Q: The target is DNA polymerase III subunit psi: MTSRRDWQLQQLGITQWSLRRPGALQGEIAISLPEHIRLVMVAETPPSLTEPLISDILRALAVTPDQVLQLTPERVAMLPQDSRCNSWRLGTEASLPLAGAQVSTPAFDELQTSAPARRALWQQICAHEHDFYPQHG
The starting binder is a nanobody: QVQLVETGGGLVQAGGSLRLSCATSGFIFNALFVGWYRQAPGKERELVASIFLGGSTYYADSVKGRFTISRDNAKNTISLEMNSLKPDDTAVYYCNIVDLETGIESNWGQGTQVTVSS

Predicted complex (target, then binder):
């Protein structure tokens, strides 16, 4: 089932099946959320997951880089309505069709230099601790 | 940036116990989040336990029921009590905090080596 083209599309968080569904007509493109994803990061220009601030936050959330899906606001709107995943908007107020915790910060450049923004991020994480830190045996 | 000092590591046989401590002179009581992490050779540093300012705790599945994180405000210390240790727990253990005032995670210290022999 997976061709080289399908593999390339999966690296972008898009399955070929989703791109070819009839509901994709008129510029609507349905993408699916891979099962291993634990965080959807939404920004016009997503930061590198190797940036020290980002990697430290992910590690504190017990999320590995391969569990992060980075999407633009345009692309996140293409997720199915019943999608469930925690999400982090950076520098966008785009509405997210995601169940789970939704935290928001300024764009990454501002987040790096603004103590209030970083403090507000962590306070949002704390307010949604049950979503970020599920306590299941 | 303030560094935390980890102590209490050592060599222990499987099934044994260790108590790690993490201390600084000043601002653990202002931490929004405190995490204990570990890093085995050739692997990524991973969160094993954490505690929020409000007291809520988290444990990774691999350590749940065996490890206990606690904070002692009177001693300005954070501890990780490790019981029923397994060889897979062998790693350098680090503590890290998110400072309430800055929202920045502390610098990584040297860590404390835990070695569990079979």
Where do they meet?

A: On a mostly helical surface. The nanobody's CDR1 and CDR3 lie against target Trp122, with CDR3 also reaching Arg118 and Arg119. CDR2 covers target Ile125, Cys126, Glu129 and Tyr133, and the framework meets Arg59 and Ala60. Numbering is sequential along each chain, with no antibody scheme. All structures and binding changes here are computed, not measured.

Q: Does swapping the binder's Thr57Ile weaken or strengthen predicted binding?

A: It weakens it greatly. Thr57, in CDR2, hydrogen-bonds through its backbone to target Gln135, and the variant has no reliable pose. Isoleucine has the same backbone, so that contact doesn't explain the drop. The start remains the working design.

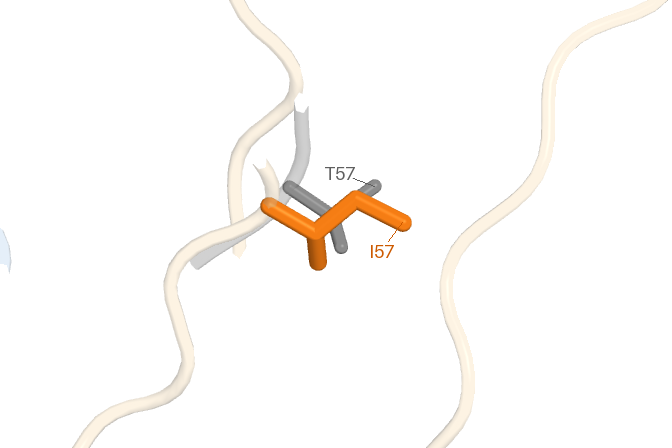
Thr57Ile, with the old side chain gray and the new one orange; target residues, blue in these close-ups, are too distant to appear. These views use one predicted model apiece and draw its polar contacts as dashes; the discussion ignores those that don't recur across predictions.

Q: Suppose someone swaps in Gly103Gln. Is that a predicted upgrade?

A: No, a large downgrade. This CDR3 glycine only brushes target Arg118, Arg119 and Trp122, and with glutamine the binder cannot be placed confidently. The loop may need glycine's flexibility or small size.

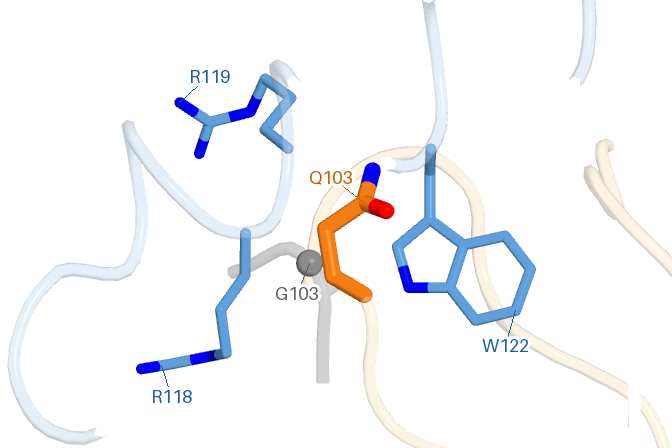
Gly103Gln beside target Arg118, Arg119 and Trp122.

Q: Would Phe52Asn be a step backward?

A: Yes, predicted binding worsens sharply. The CDR2 ring rests against target Ile125, Cys126, Glu129 and Tyr133, whereas the variant finds no convincing pose. Small, polar asparagine probably cannot cover that largely hydrophobic patch.

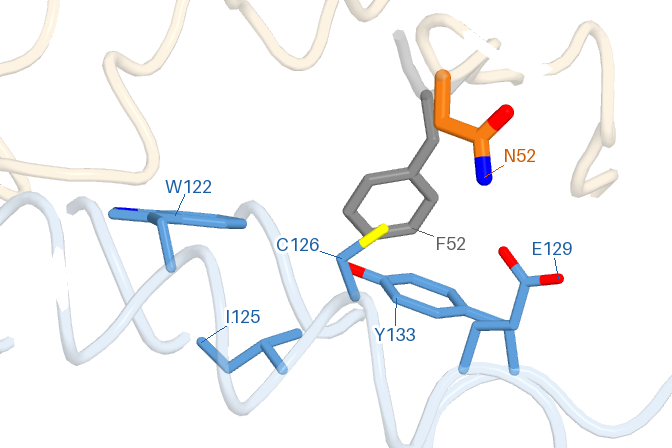
Phe52Asn laid onto the earlier pose, near target Ile125, Cys126, Glu129 and Tyr133.

Q: What does Leu32Ala do to the modelled strength of the complex?

A: It strengthens it. In CDR1, leucine only grazes target Arg119, Trp122 and Gln123, while alanine packs against Trp122. Binder Ser50 gains a hydrogen bond to Tyr133, and the Gly54 and Ser56 backbones bond to Glu129, although contacts with Tyr133, Ala60 and Arg59 are lost by binder Phe33, Tyr37 and Arg45 respectively. The smaller residue may let the binder settle more snugly. This becomes the working design.

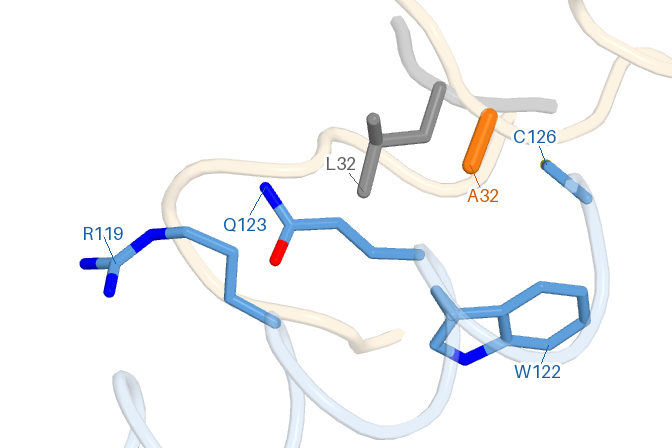
Leu32Ala near target Arg119, Trp122, Gln123 and Cys126.

Q: After Val98Met, does predicted binding go down?

A: Yes, a long way. Both residues touch target Trp122 from CDR3, but binder Leu100 loses its hold on that ring and Ser56 leaves target Tyr133. The longer chain may displace its neighbors.

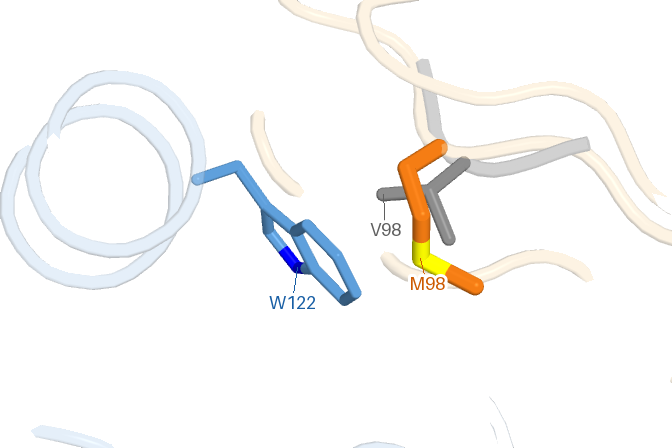
Val98Met against target Trp122.

Q: Is Tyr58Ile expected to weaken or strengthen binding?

A: Weaken it, severely. This CDR2 tyrosine lies against target Ala62 and Tyr133, and isoleucine leaves the pose uncertain. A broad ring seems to supply packing that a branched chain cannot.

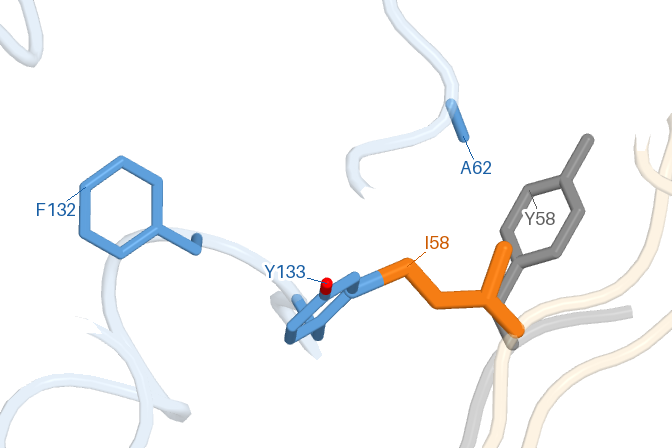
Tyr58Ile near target Ala62, Phe132 and Tyr133.

Q: Suppose Phe33Leu and Leu100Phe go in together. Is that an upgrade?

A: No, a large predicted downgrade, and the pose shifts. In CDR1, position 33 keeps target Ala60 but trades Trp122 for Tyr133. In CDR3, Leu100 touches target Arg119 and Trp122, whereas phenylalanine meets Ile57, Ala60, Trp122 and Ile125. Binder Phe52 gains packing, but Val98 and Gly103 lose Trp122, and Ser50 loses its bond to Tyr133. This pair alone cannot show which swap is responsible.

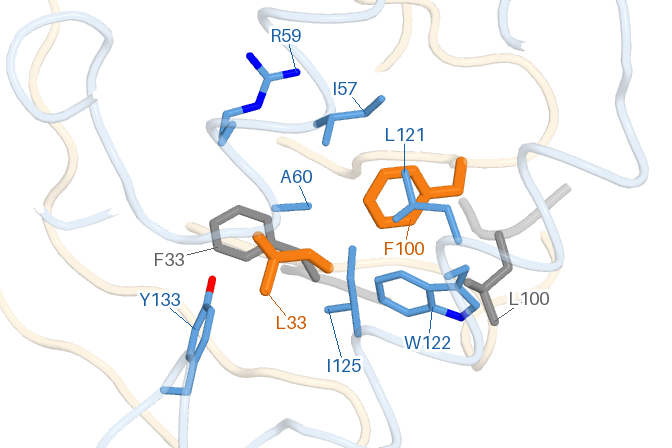
Phe33Leu and Leu100Phe, with the old binder laid onto the new pose, near target Ile57, Ala60, Trp122, Ile125 and Tyr133.

Q: Would Thr102Asn set this binder back?

A: Yes, predicted binding is far worse. Thr102 in CDR3 makes a backbone hydrogen bond to target Arg118, and no dependable pose emerges with asparagine. The contact doesn't explain this, though threonine's branching may help shape the loop.

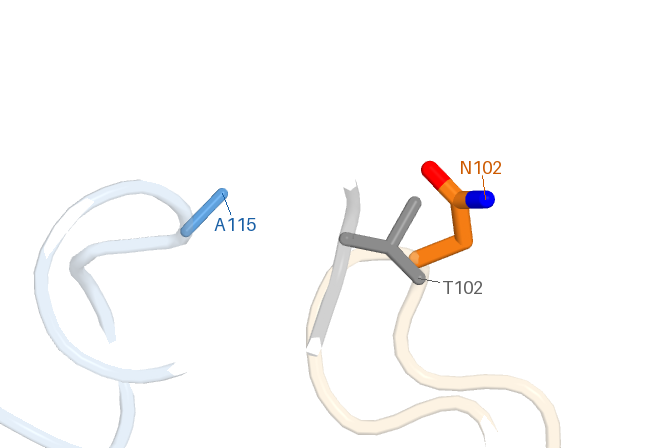
Thr102Asn beside target Ala115.

Q: What does the binder's Leu53Gln do to the computed strength of the complex?

A: Nothing notable. Leucine's backbone bonds to target Glu129, while glutamine only skims Cys126 and Glu129. Binder Leu47 picks up target Ala60 as Leu100 loses Arg119. This CDR2 side chain appears to contribute little, and the working design keeps leucine.

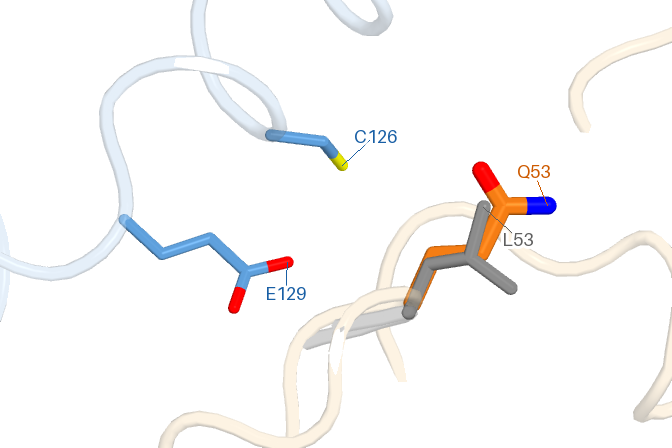
Leu53Gln near target Cys126 and Glu129.

Q: With Gly103Asp, does predicted binding fall?

A: Yes, steeply. In the working design, the glycine backbone hydrogen-bonds to target Trp122, and with aspartate no pose is trustworthy. A negative charge might seem suited to the nearby target arginines, but both this and neutral glutamine fare badly, suggesting a problem of space or backbone shape.

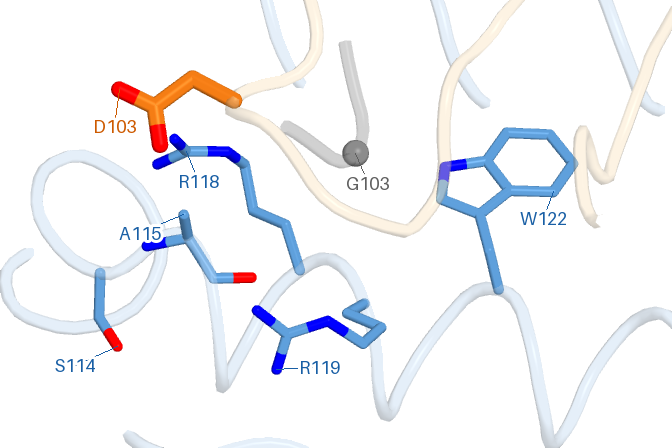
Gly103Asp laid onto the earlier pose, near target Arg118, Arg119 and Trp122.

Q: Does Val98Arg weaken or strengthen modelled binding?

A: It weakens it greatly. Arginine retains valine's contact with target Trp122 and adds a hydrogen bond to the Asp56 backbone, but binder Ser56 loses Tyr133 and Leu100 loses Arg119. As with methionine, a long side chain seems to disturb the surrounding fit.

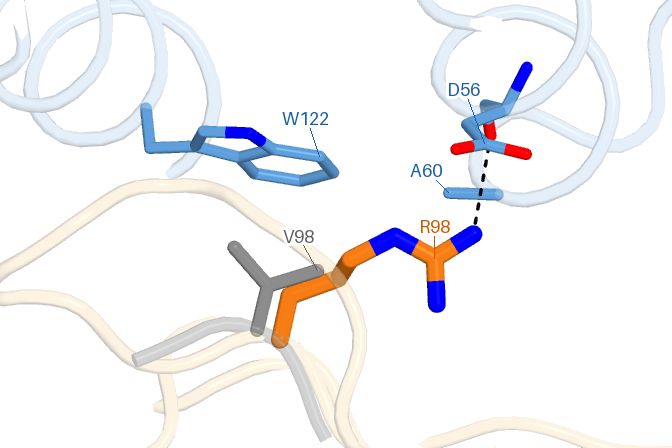
Val98Arg near target Asp56, Ala60 and Trp122.

Q: Suppose someone combines Phe29Ser and Ile104Arg. Is that an upgrade?

A: No, more of a wash in the prediction. Position 29, in CDR1, makes no lasting target contact either way. In CDR3, arginine keeps isoleucine's packing against target Arg118 and bonds to the Gln112 backbone, but brings two positive charges close together. Binder Ser56 loses Tyr133 and Leu100 loses Trp122. The working design is unchanged.

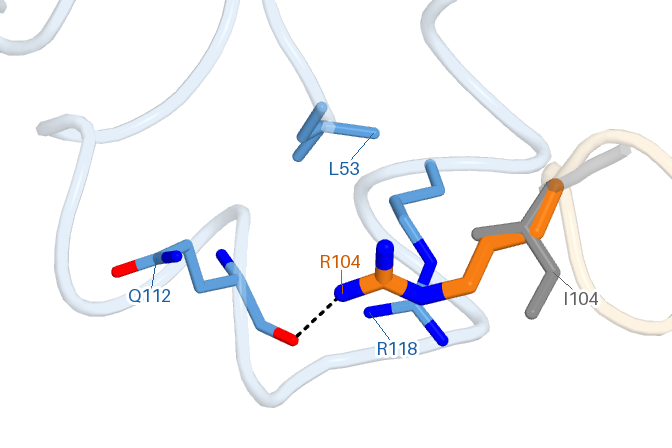
Ile104Arg near target Leu53, Gln112 and Arg118.

Q: Would Phe33Leu with Ile104Arg be a step backward?

A: No, a predicted step forward. Leu33 keeps phenylalanine's contacts with target Ala60 and Trp122 and adds Tyr133. Arg104 again bonds to the Gln112 backbone and packs against Arg118 despite the like charge. Binder Ser56 loses its packing on Tyr133, Glu105 its packing on Asp56, and Gly103 its bond to Trp122. Neither swap is tested alone, so the credit belongs to the pair, and both enter the working design.

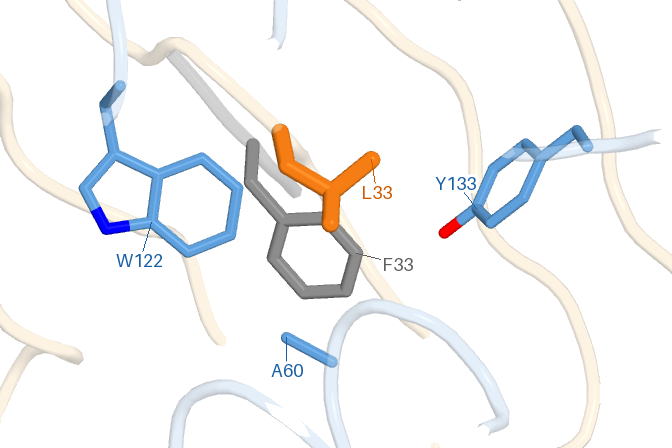
Phe33Leu among target Ala60, Trp122 and Tyr133.

Q: What does Leu33Ile do to the predicted strength of the complex?

A: It strengthens it. Isoleucine touches the same target residues as leucine, Ala60, Trp122 and Tyr133, and binder Glu105 regains its contact with Asp56. Branching nearer the backbone may fit this hydrophobic spot better. The working design takes Ile33.

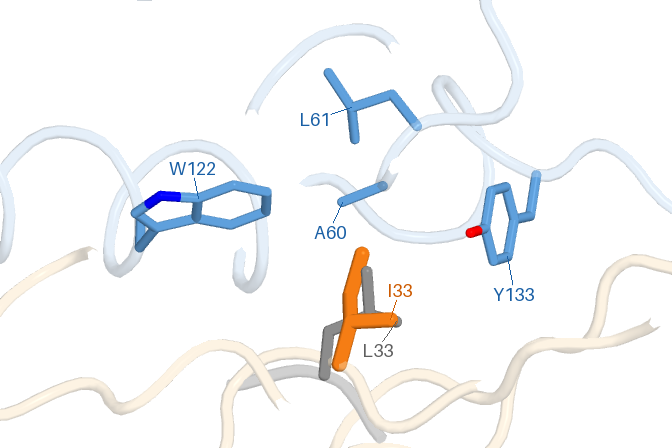
Leu33Ile among target Ala60, Leu61, Trp122 and Tyr133.

Q: After Leu100Phe on its own, does predicted binding go down?

A: Yes, far down. Leucine sits against target Trp122, while phenylalanine meets Gln123 and Cys126 instead. The ring may be too bulky for leucine's place, which would also fit the shifted pose of the earlier pair containing this swap.

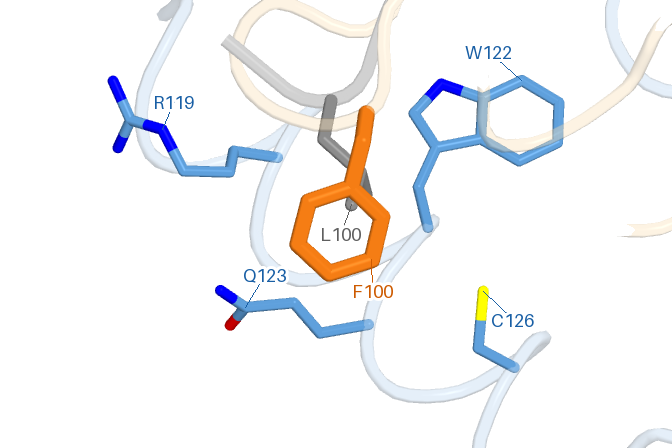
Leu100Phe near target Arg119, Trp122, Gln123 and Cys126.

Q: Which design comes out best?

A: The one carrying Leu32Ala, Phe33Ile and Ile104Arg, which has a confidently modelled interface and is predicted to bind far better than the start: QVQLVETGGGLVQAGGSLRLSCATSGFIFNAAIVGWYRQAPGKERELVASIFLGGSTYYADSVKGRFTISRDNAKNTISLEMNSLKPDDTAVYYCNIVDLETGRESNWGQGTQVTVSS

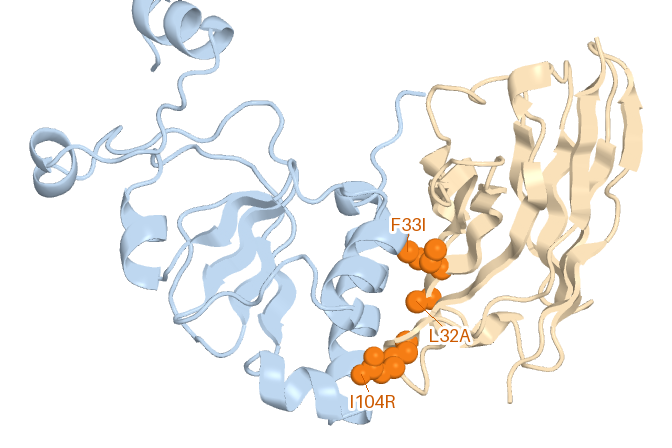
The final complex, with the target pale blue, the binder pale orange and the side chains that differ from the start as orange spheres.

Q: What does this target want from a binder?

A: The predictions favor compact hydrophobic side chains around target Trp122: binder Ala32, Ile33, Val98 and Leu100, with Ile33 also reaching Ala60 and Tyr133. In CDR2 they favor aromatic rings, Phe52 over the target's Ile125 patch and Tyr58 against Ala62 and Tyr133. Hydrogen bonds surround this core, from binder Ser50 to Tyr133, the backbone of residues 54 to 56 to Glu129, and the CDR3 backbone to Arg118 and Arg119. Binder Arg104 is accommodated near Gln112, though its own benefit is unproven, and Glu105 forms a salt bridge with target Arg59.

The predictions disfavor long side chains at binder position 98, a ring at 100, and losing the rings at 52 or 58. They also favor keeping Thr57, Thr102 and Gly103, where every replacement tried leaves the pose in doubt even though these residues bond to the target through their backbones.